Interviewer: How can a minibinder cover a site that mixes oily side chains with charged ones, without stranding those charges away from water? That is the problem posed by this target, a polymerase nucleotidyl transferase domain-containing protein from Cyanobacteriota.

The target sequence is: MLRWPEPHQVLRQVETWAAEQAARVPSLERVAVFGSYGRGQAGVGSDLDLLLIDAHASGSQQERLLLWPLERLPLSCDALVLTPAEHSALLAEGSRFAGELRRDVRWVWPRRS

The starting binder is: MFAFFFSMYLAYPGNPEARELVERYMDEFDRRIARVGDRRGRERLRQEFLRALRAALAELVAAQ

Predicted structure:
């Protein structure tokens, strides 16, 4: 059996991880994947890109990431941690990054409301 | 890799020169990575771009 997890298995592990983090940090509101996993184009060797929406996030991205144990996920993982206000502001920009957030985000936690 | 470029972009609020530099590096990375077919080559390019971008941003900010 190949050791590289299937994309759907990765998404389920992200959902489980996110639920654990939300229990620990109640200000966490939403978690998504983006990049290749958000586009449905993930394959062997793909990195995981996460978006976390945390109502109480503050400081630099590096400082924010200290709160989140990404190493528990099965793949190499980068993350972006935004407040709801920061997320809304980025979506309103005309930047390339706003386009990526609109097109390539797949919300995995909480389960659909 | 998108989250890294995104985080560097966000580190420079109110600095359009720095934000534009991040976007240019991401665009160049996308062009270069498309021509690399093997996993090790892609990882090497990623590390090269991360290092180059940090250095370029540090230099830009120091000159402002």
């Amino acid at each position: 059996m190949l050791r590289w997890p299937e994309p759907h298995q990765v998404l389920r592990q992200v959902e489980t991880w996110a639920a654990e983090q939300a229990a620990r940090v109640p200000s966490l509101e939403r978690v998504a994947v983006f990049g290749s996993y958000g586009r449905g184009q993930a394959g062997v060797g793909s990195d995981l890109d996460l978006l976390l929406i945390d109502a109480h996030a503050s400081g630099s991205q590096q400082e924010r990431l200290l709160l989140w144990p990404l190493e528990r996920l099965p793949l190499s993982c980068d993350a972006l941690v935004l407040t709801p206000a920061e997320h809304s502001a980025l979506l309103a920009e005309g930047s390339r990054f706003a386009g990526e957030l609109r097109r390539d985000v797949r919300w995995v936690w909480p389960r659909r409301s | 890799m998108f989250a890294f470029f995104f985080s560097m972009y966000l580190a420079y609020p109110g600095n359009p020169e720095a934000r534009e530099l991040v976007e240019r590096y991401m665009d160049e990375f996308d062009r270069r990575i498309a021509r690399v077919g093997d996993r090790r080559g892609r990882e090497r390019l990623r590390q090269e771009f991360l290092r180059a971008l940090r250095a370029a941003l540090a230099e830009l900010v120091a000159a402002q």

Designer: All structures and outcomes here are computed predictions, unconfirmed by measurement. The binder's first helix lies against target F34, L80, L90 and F97, its second meets target R96, and its third reaches target D47 and D78. Each mutant is compared with the reference, the best design so far.

Interviewer: What does Y9D do, in the binder's first helix?

Designer: It ranks about the same. Aspartate still touches target F97 but loses tyrosine's hydrogen bond to target E93, and binder L10 leaves target L80 and L90. Contacts gained elsewhere may compensate. The start remains the reference.

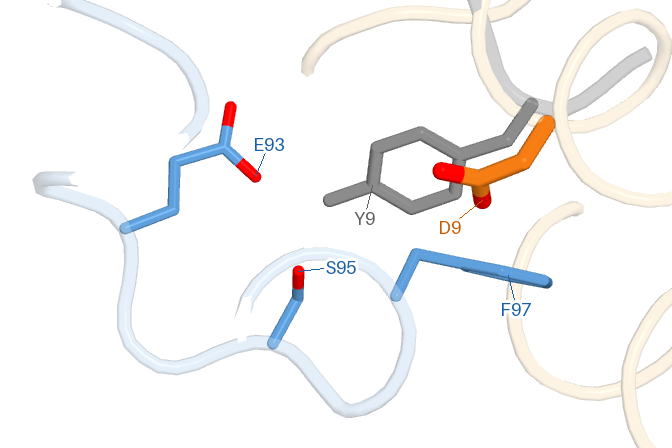
Y9D beside target E93, S95 and F97, with the old side chain gray, the new one orange and target residues blue. Here and below, any dashes link polar atoms that lie close in one sampled model; some don't hold up in repeat predictions, and the text doesn't count them.

Interviewer: And E23W, in the second helix?

Designer: No real change is expected. Glutamate rests against target F97, and tryptophan extends that contact to target R96, apparently to little benefit. E23 stays.

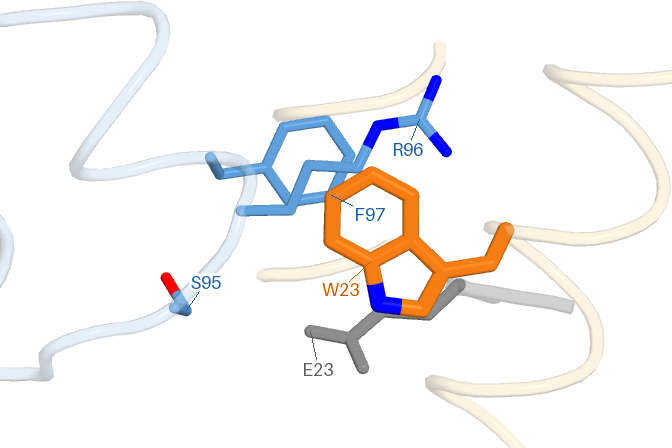
E23W with target S95, R96 and F97.

Interviewer: What about adding a hydroxyl in the first helix, with F6Y?

Designer: The ranking holds steady. Tyrosine keeps target L80, L90 and F97 but loses F34 and L101, while binder A3 loses its backbone hydrogen bond to target D49. The contacts don't explain why this is tolerated. F6 stays.

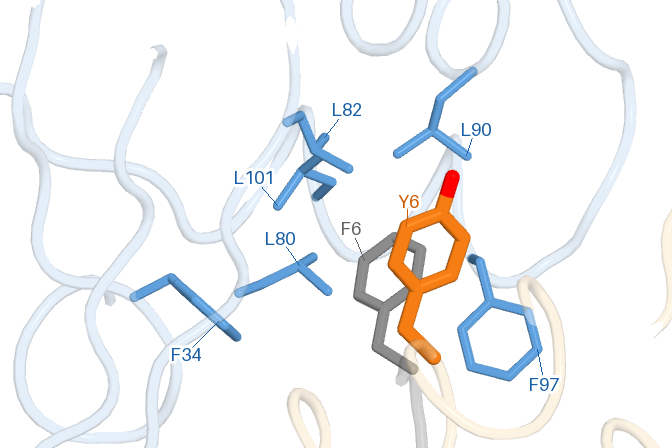
F6Y among target F34, L80, L90, F97 and L101.

Interviewer: How does F2R fare, at the beginning of that helix?

Designer: It ranks far better and becomes the reference. Arginine preserves phenylalanine's packing against target F34 and G35, and adds a salt bridge to target E100, plus packing and a backbone hydrogen bond to target D49. Its long hydrocarbon stem and positive tip probably suit an aromatic surface bordered by acids.

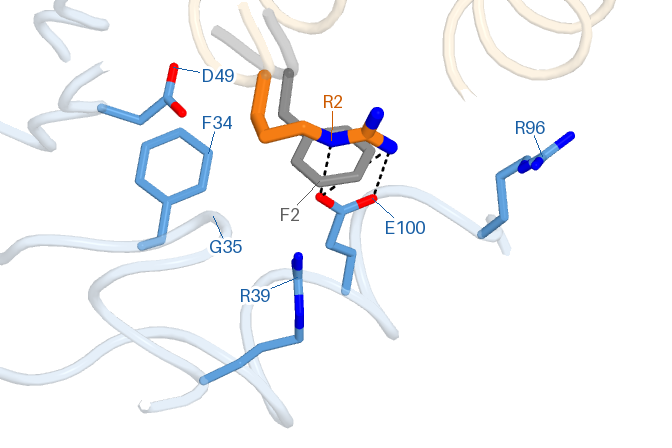
F2R with target F34, G35, D49 and E100.

Interviewer: What happens with R42W, in the third helix?

Designer: The modelled interface deteriorates, so R42 stays. Arginine only grazes the target loop from V44 to S46, whereas tryptophan lies against G45, S46 and D47. The added contact doesn't explain the decline, though a bulky ring may suit this polar loop poorly.

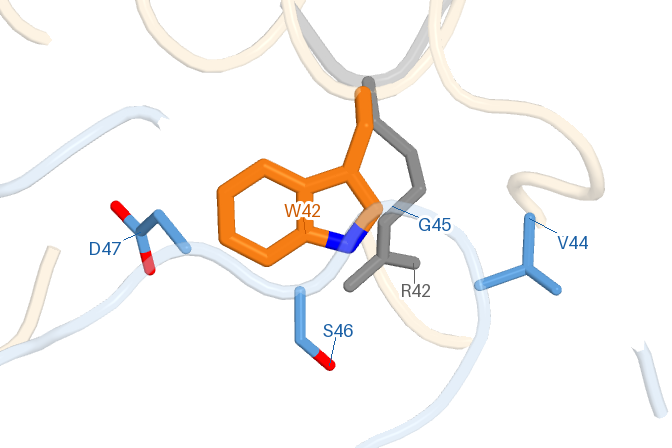
R42W beside target V44, G45, S46 and D47.

Interviewer: And tryptophan in the first helix, Y9W?

Designer: That substitution is expected to hurt and is dropped. The ring touches target S95 and F97, the hydrogen bond to target E93 disappears, and binder F6 and L10 both leave target L90. Since Y9D loses the same bond harmlessly, bulk disturbing the neighboring packing is the likelier cause.

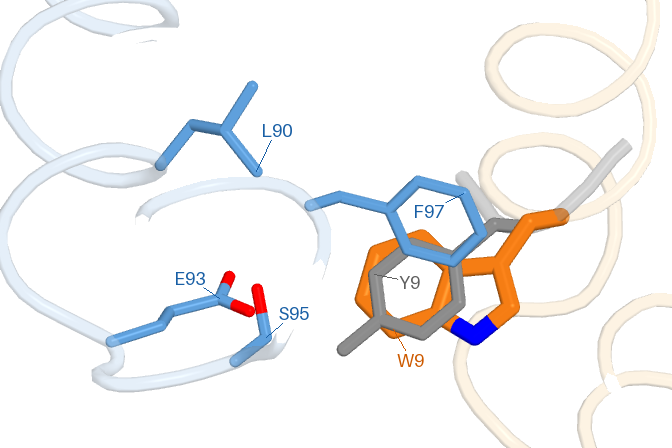
Y9W with target L90, E93, S95 and F97.

Interviewer: What about R46H, in the third helix?

Designer: It ranks worse, so R46 remains. Arginine hydrogen-bonds to the backbone of target G45 and lies against target D47. Histidine scarcely reaches target D47 or D78, and binder M1 loses its backbone bond to D47. Histidine, shorter and mostly neutral, seems a poor match for these acids.

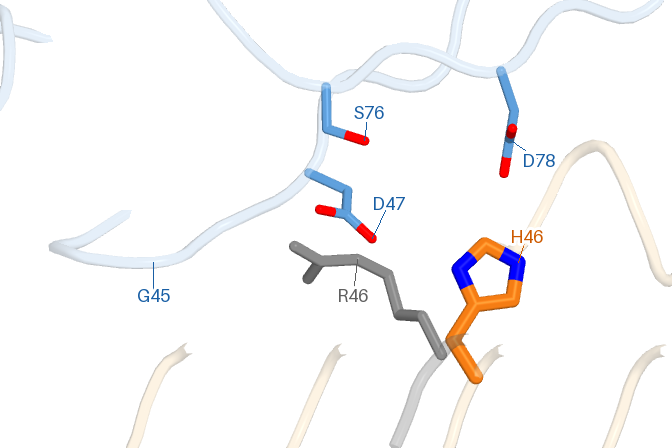
R46H with target G45, D47 and D78.

Interviewer: How does the first helix take A3L?

Designer: This mutant ranks far worse and is set aside. Leucine touches the same target residues as alanine, F34, D49, D78 and A79, but loses the backbone hydrogen bond to D49. Binder M1 also loses its backbone bonds to target D47, D49 and D78. The extra bulk probably pries the binder's N-terminus away from them.

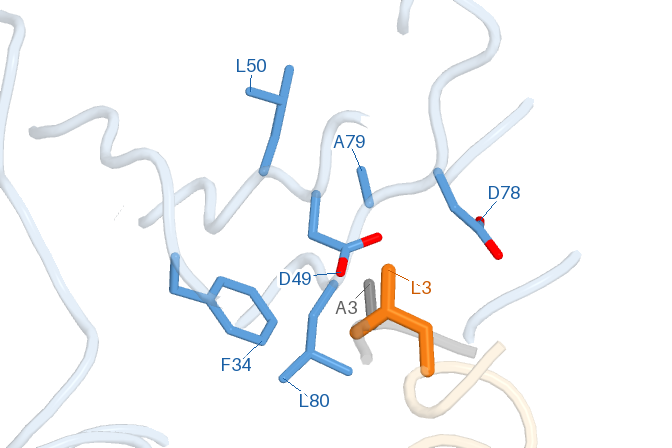
A3L among target F34, D49, D78 and A79.

Interviewer: And R39P, near the start of the third helix?

Designer: The modelled interface improves, and this becomes the reference. Proline keeps arginine's contact with target W4 and adds target V44 and G45. Binder E43 gains a hydrogen bond to target S76, and binder R46 a salt bridge to target D47. Proline often fits a helix's first turn, and may settle this one against the target.

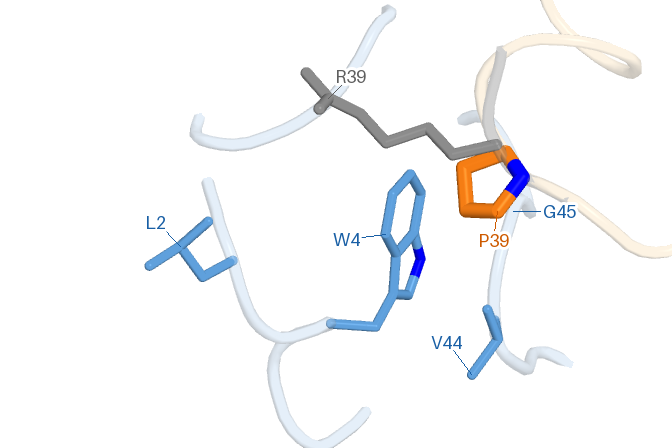
R39P with target W4, V44 and G45.

Interviewer: What does F6A do?

Designer: It is expected to hurt, so F6 stays. Alanine retains target L80 and F97 but gives up F34, L90, E100 and L101. With tyrosine tolerated earlier, this largely hydrophobic patch seems to want a large ring to fill it.

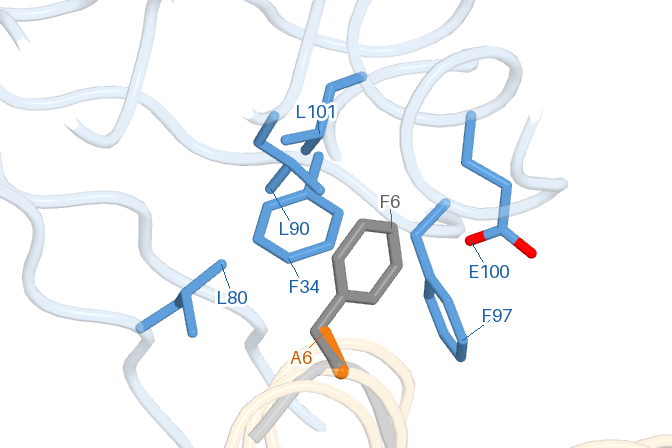
F6A among target F34, L80, L90, F97 and L101.

Interviewer: And L50K, in the binder's third helix?

Designer: That is expected to help, and it is carried forward into the reference. Leucine has no lasting contact with the target, while lysine forms a salt bridge with target D78. That pairing plausibly accounts for the gain, even though binder R2 now sits near the like charge of target R96.

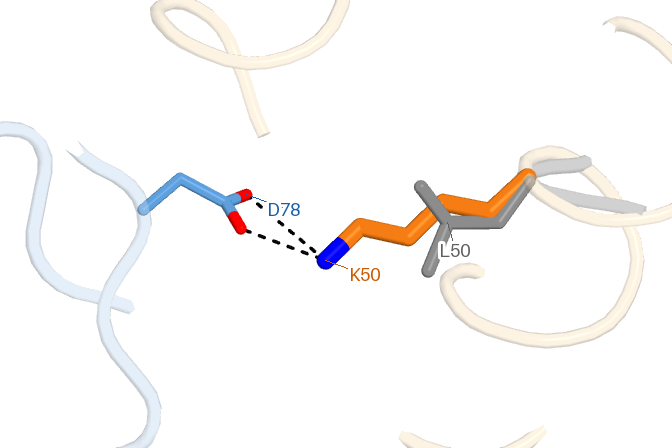
L50K with target D78.

Interviewer: What if Y9F removes the tyrosine's hydroxyl?

Designer: The mutant ranks level with the reference, which keeps Y9. Phenylalanine lies against target S95 and F97 without bonding to target E93, which binder R19 now engages in a salt bridge. Again, the hydrogen bond looks dispensable.

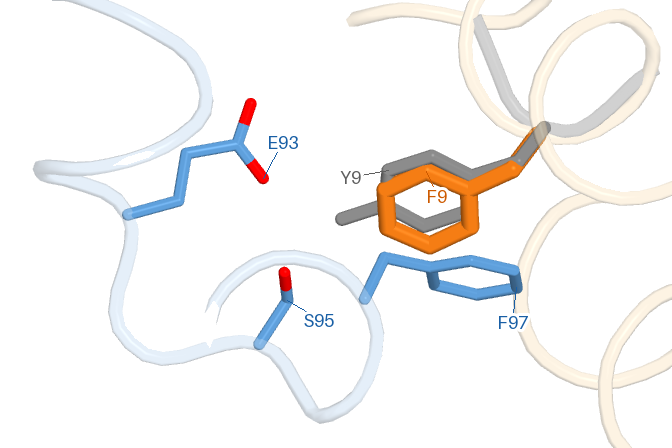
Y9F beside target E93, S95 and F97.

Interviewer: How about E43S, in the third helix?

Designer: It makes little predicted difference. Serine loses glutamate's hydrogen bond to target S76 and finds no stable partner, suggesting that the bond contributes little. E43 remains.

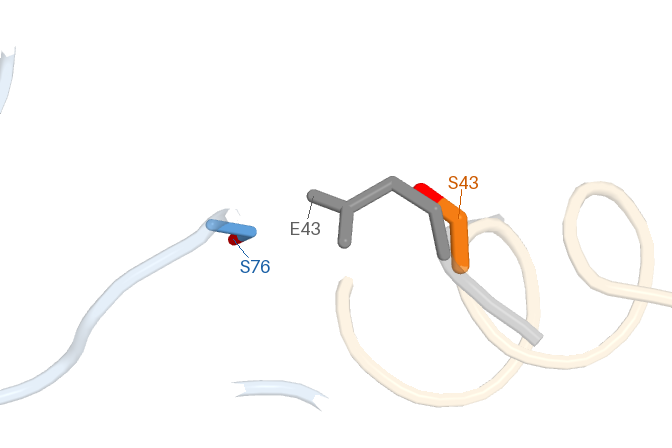
E43S with target S76.

Interviewer: And Y12F, in the loop after the first helix?

Designer: The ranking is essentially unchanged, so Y12 stays. Neither ring makes sustained contact with the target, which is probably why the hydroxyl matters so little.

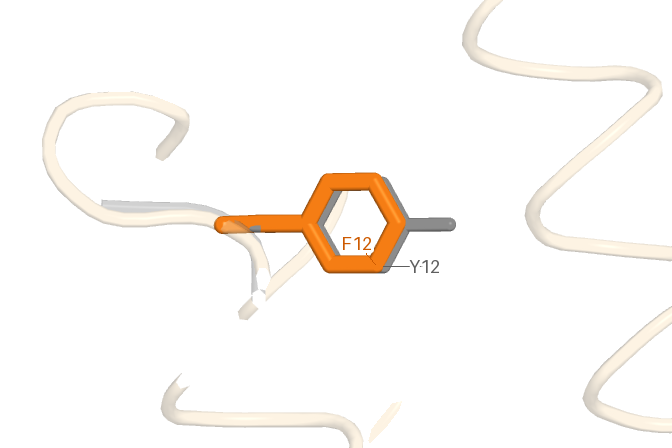
Y12F, with no target residue near enough to draw.

Interviewer: What happens if R2F puts phenylalanine back?

Designer: The modelled interface deteriorates, and R2 is retained. Phenylalanine keeps the backbone bond to target D49 and touches target E100, but loses the salt bridge there and the packing against target F34 and D49. Together with F2R, this suggests that arginine's interactions outweigh any repulsion from target R96.

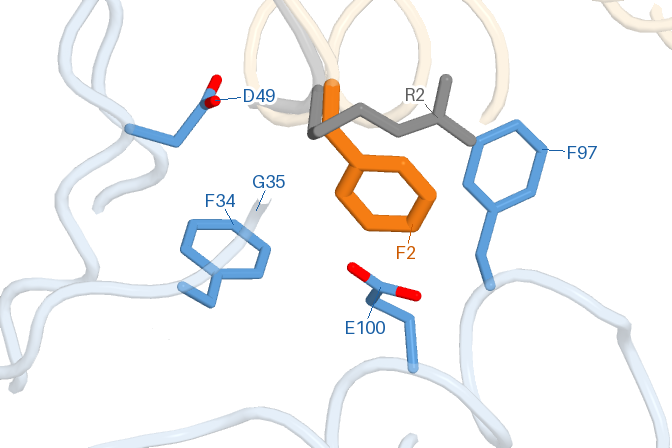
R2F with target F34, D49 and E100.

Interviewer: And A55R, farther along the third helix?

Designer: It is expected neither to help nor to hurt, and A55 stays. Neither side chain holds a contact with the target, so positive charge seems to offer little without a partner in reach.

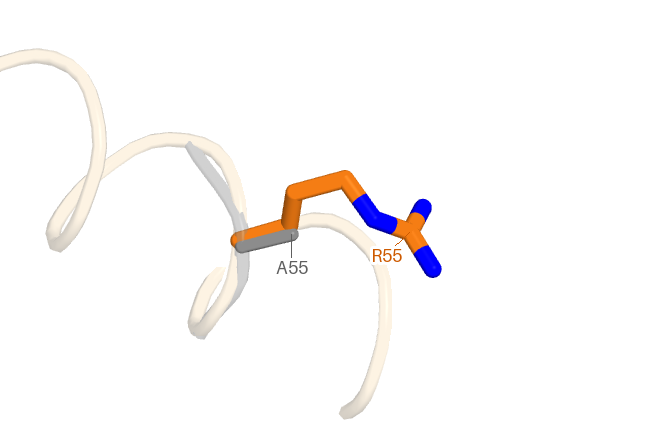
A55R, with no target residue close enough to show.

Interviewer: Which design comes out best overall?

Designer: The one carrying F2R, R39P and L50K. It ranks far better than the start, and its interface is predicted with confidence.

Its sequence is: MRAFFFSMYLAYPGNPEARELVERYMDEFDRRIARVGDPRGRERLRQEFKRALRAALAELVAAQ

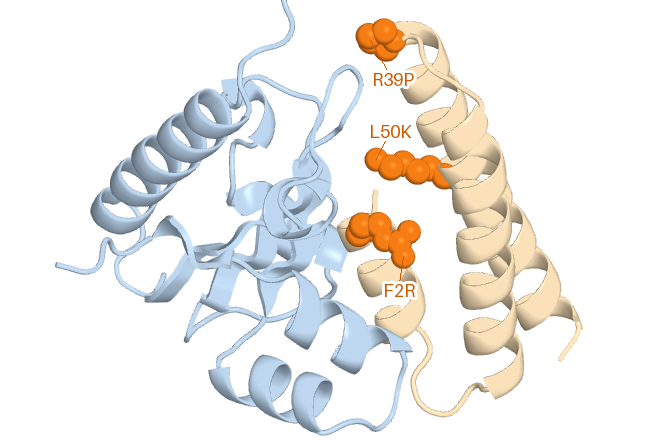
The final complex, with the target pale blue, the binder pale orange and the side chains changed from the start as orange spheres.

Interviewer: So what does this target want from a binder?

Designer: The predictions favor a first helix with arginine at position 2 to reach target E100, a small residue at 3 so the backbone can meet target D49, and an aromatic ring at 6 against target L80, L90 and F97. In the third helix, they favor proline at 39 beside target W4 and V44, and long, positive side chains at 46 and 50 facing target D47 and D78.

Binder positions 12, 23, 43 and 55 tolerate the substitutions tried, and position 9 accepts aspartate or phenylalanine. The changes to avoid, by these predictions, are extra bulk at 3, tryptophan at 9 or 42, removing the ring at 6, and trading arginine for phenylalanine at 2 or histidine at 46.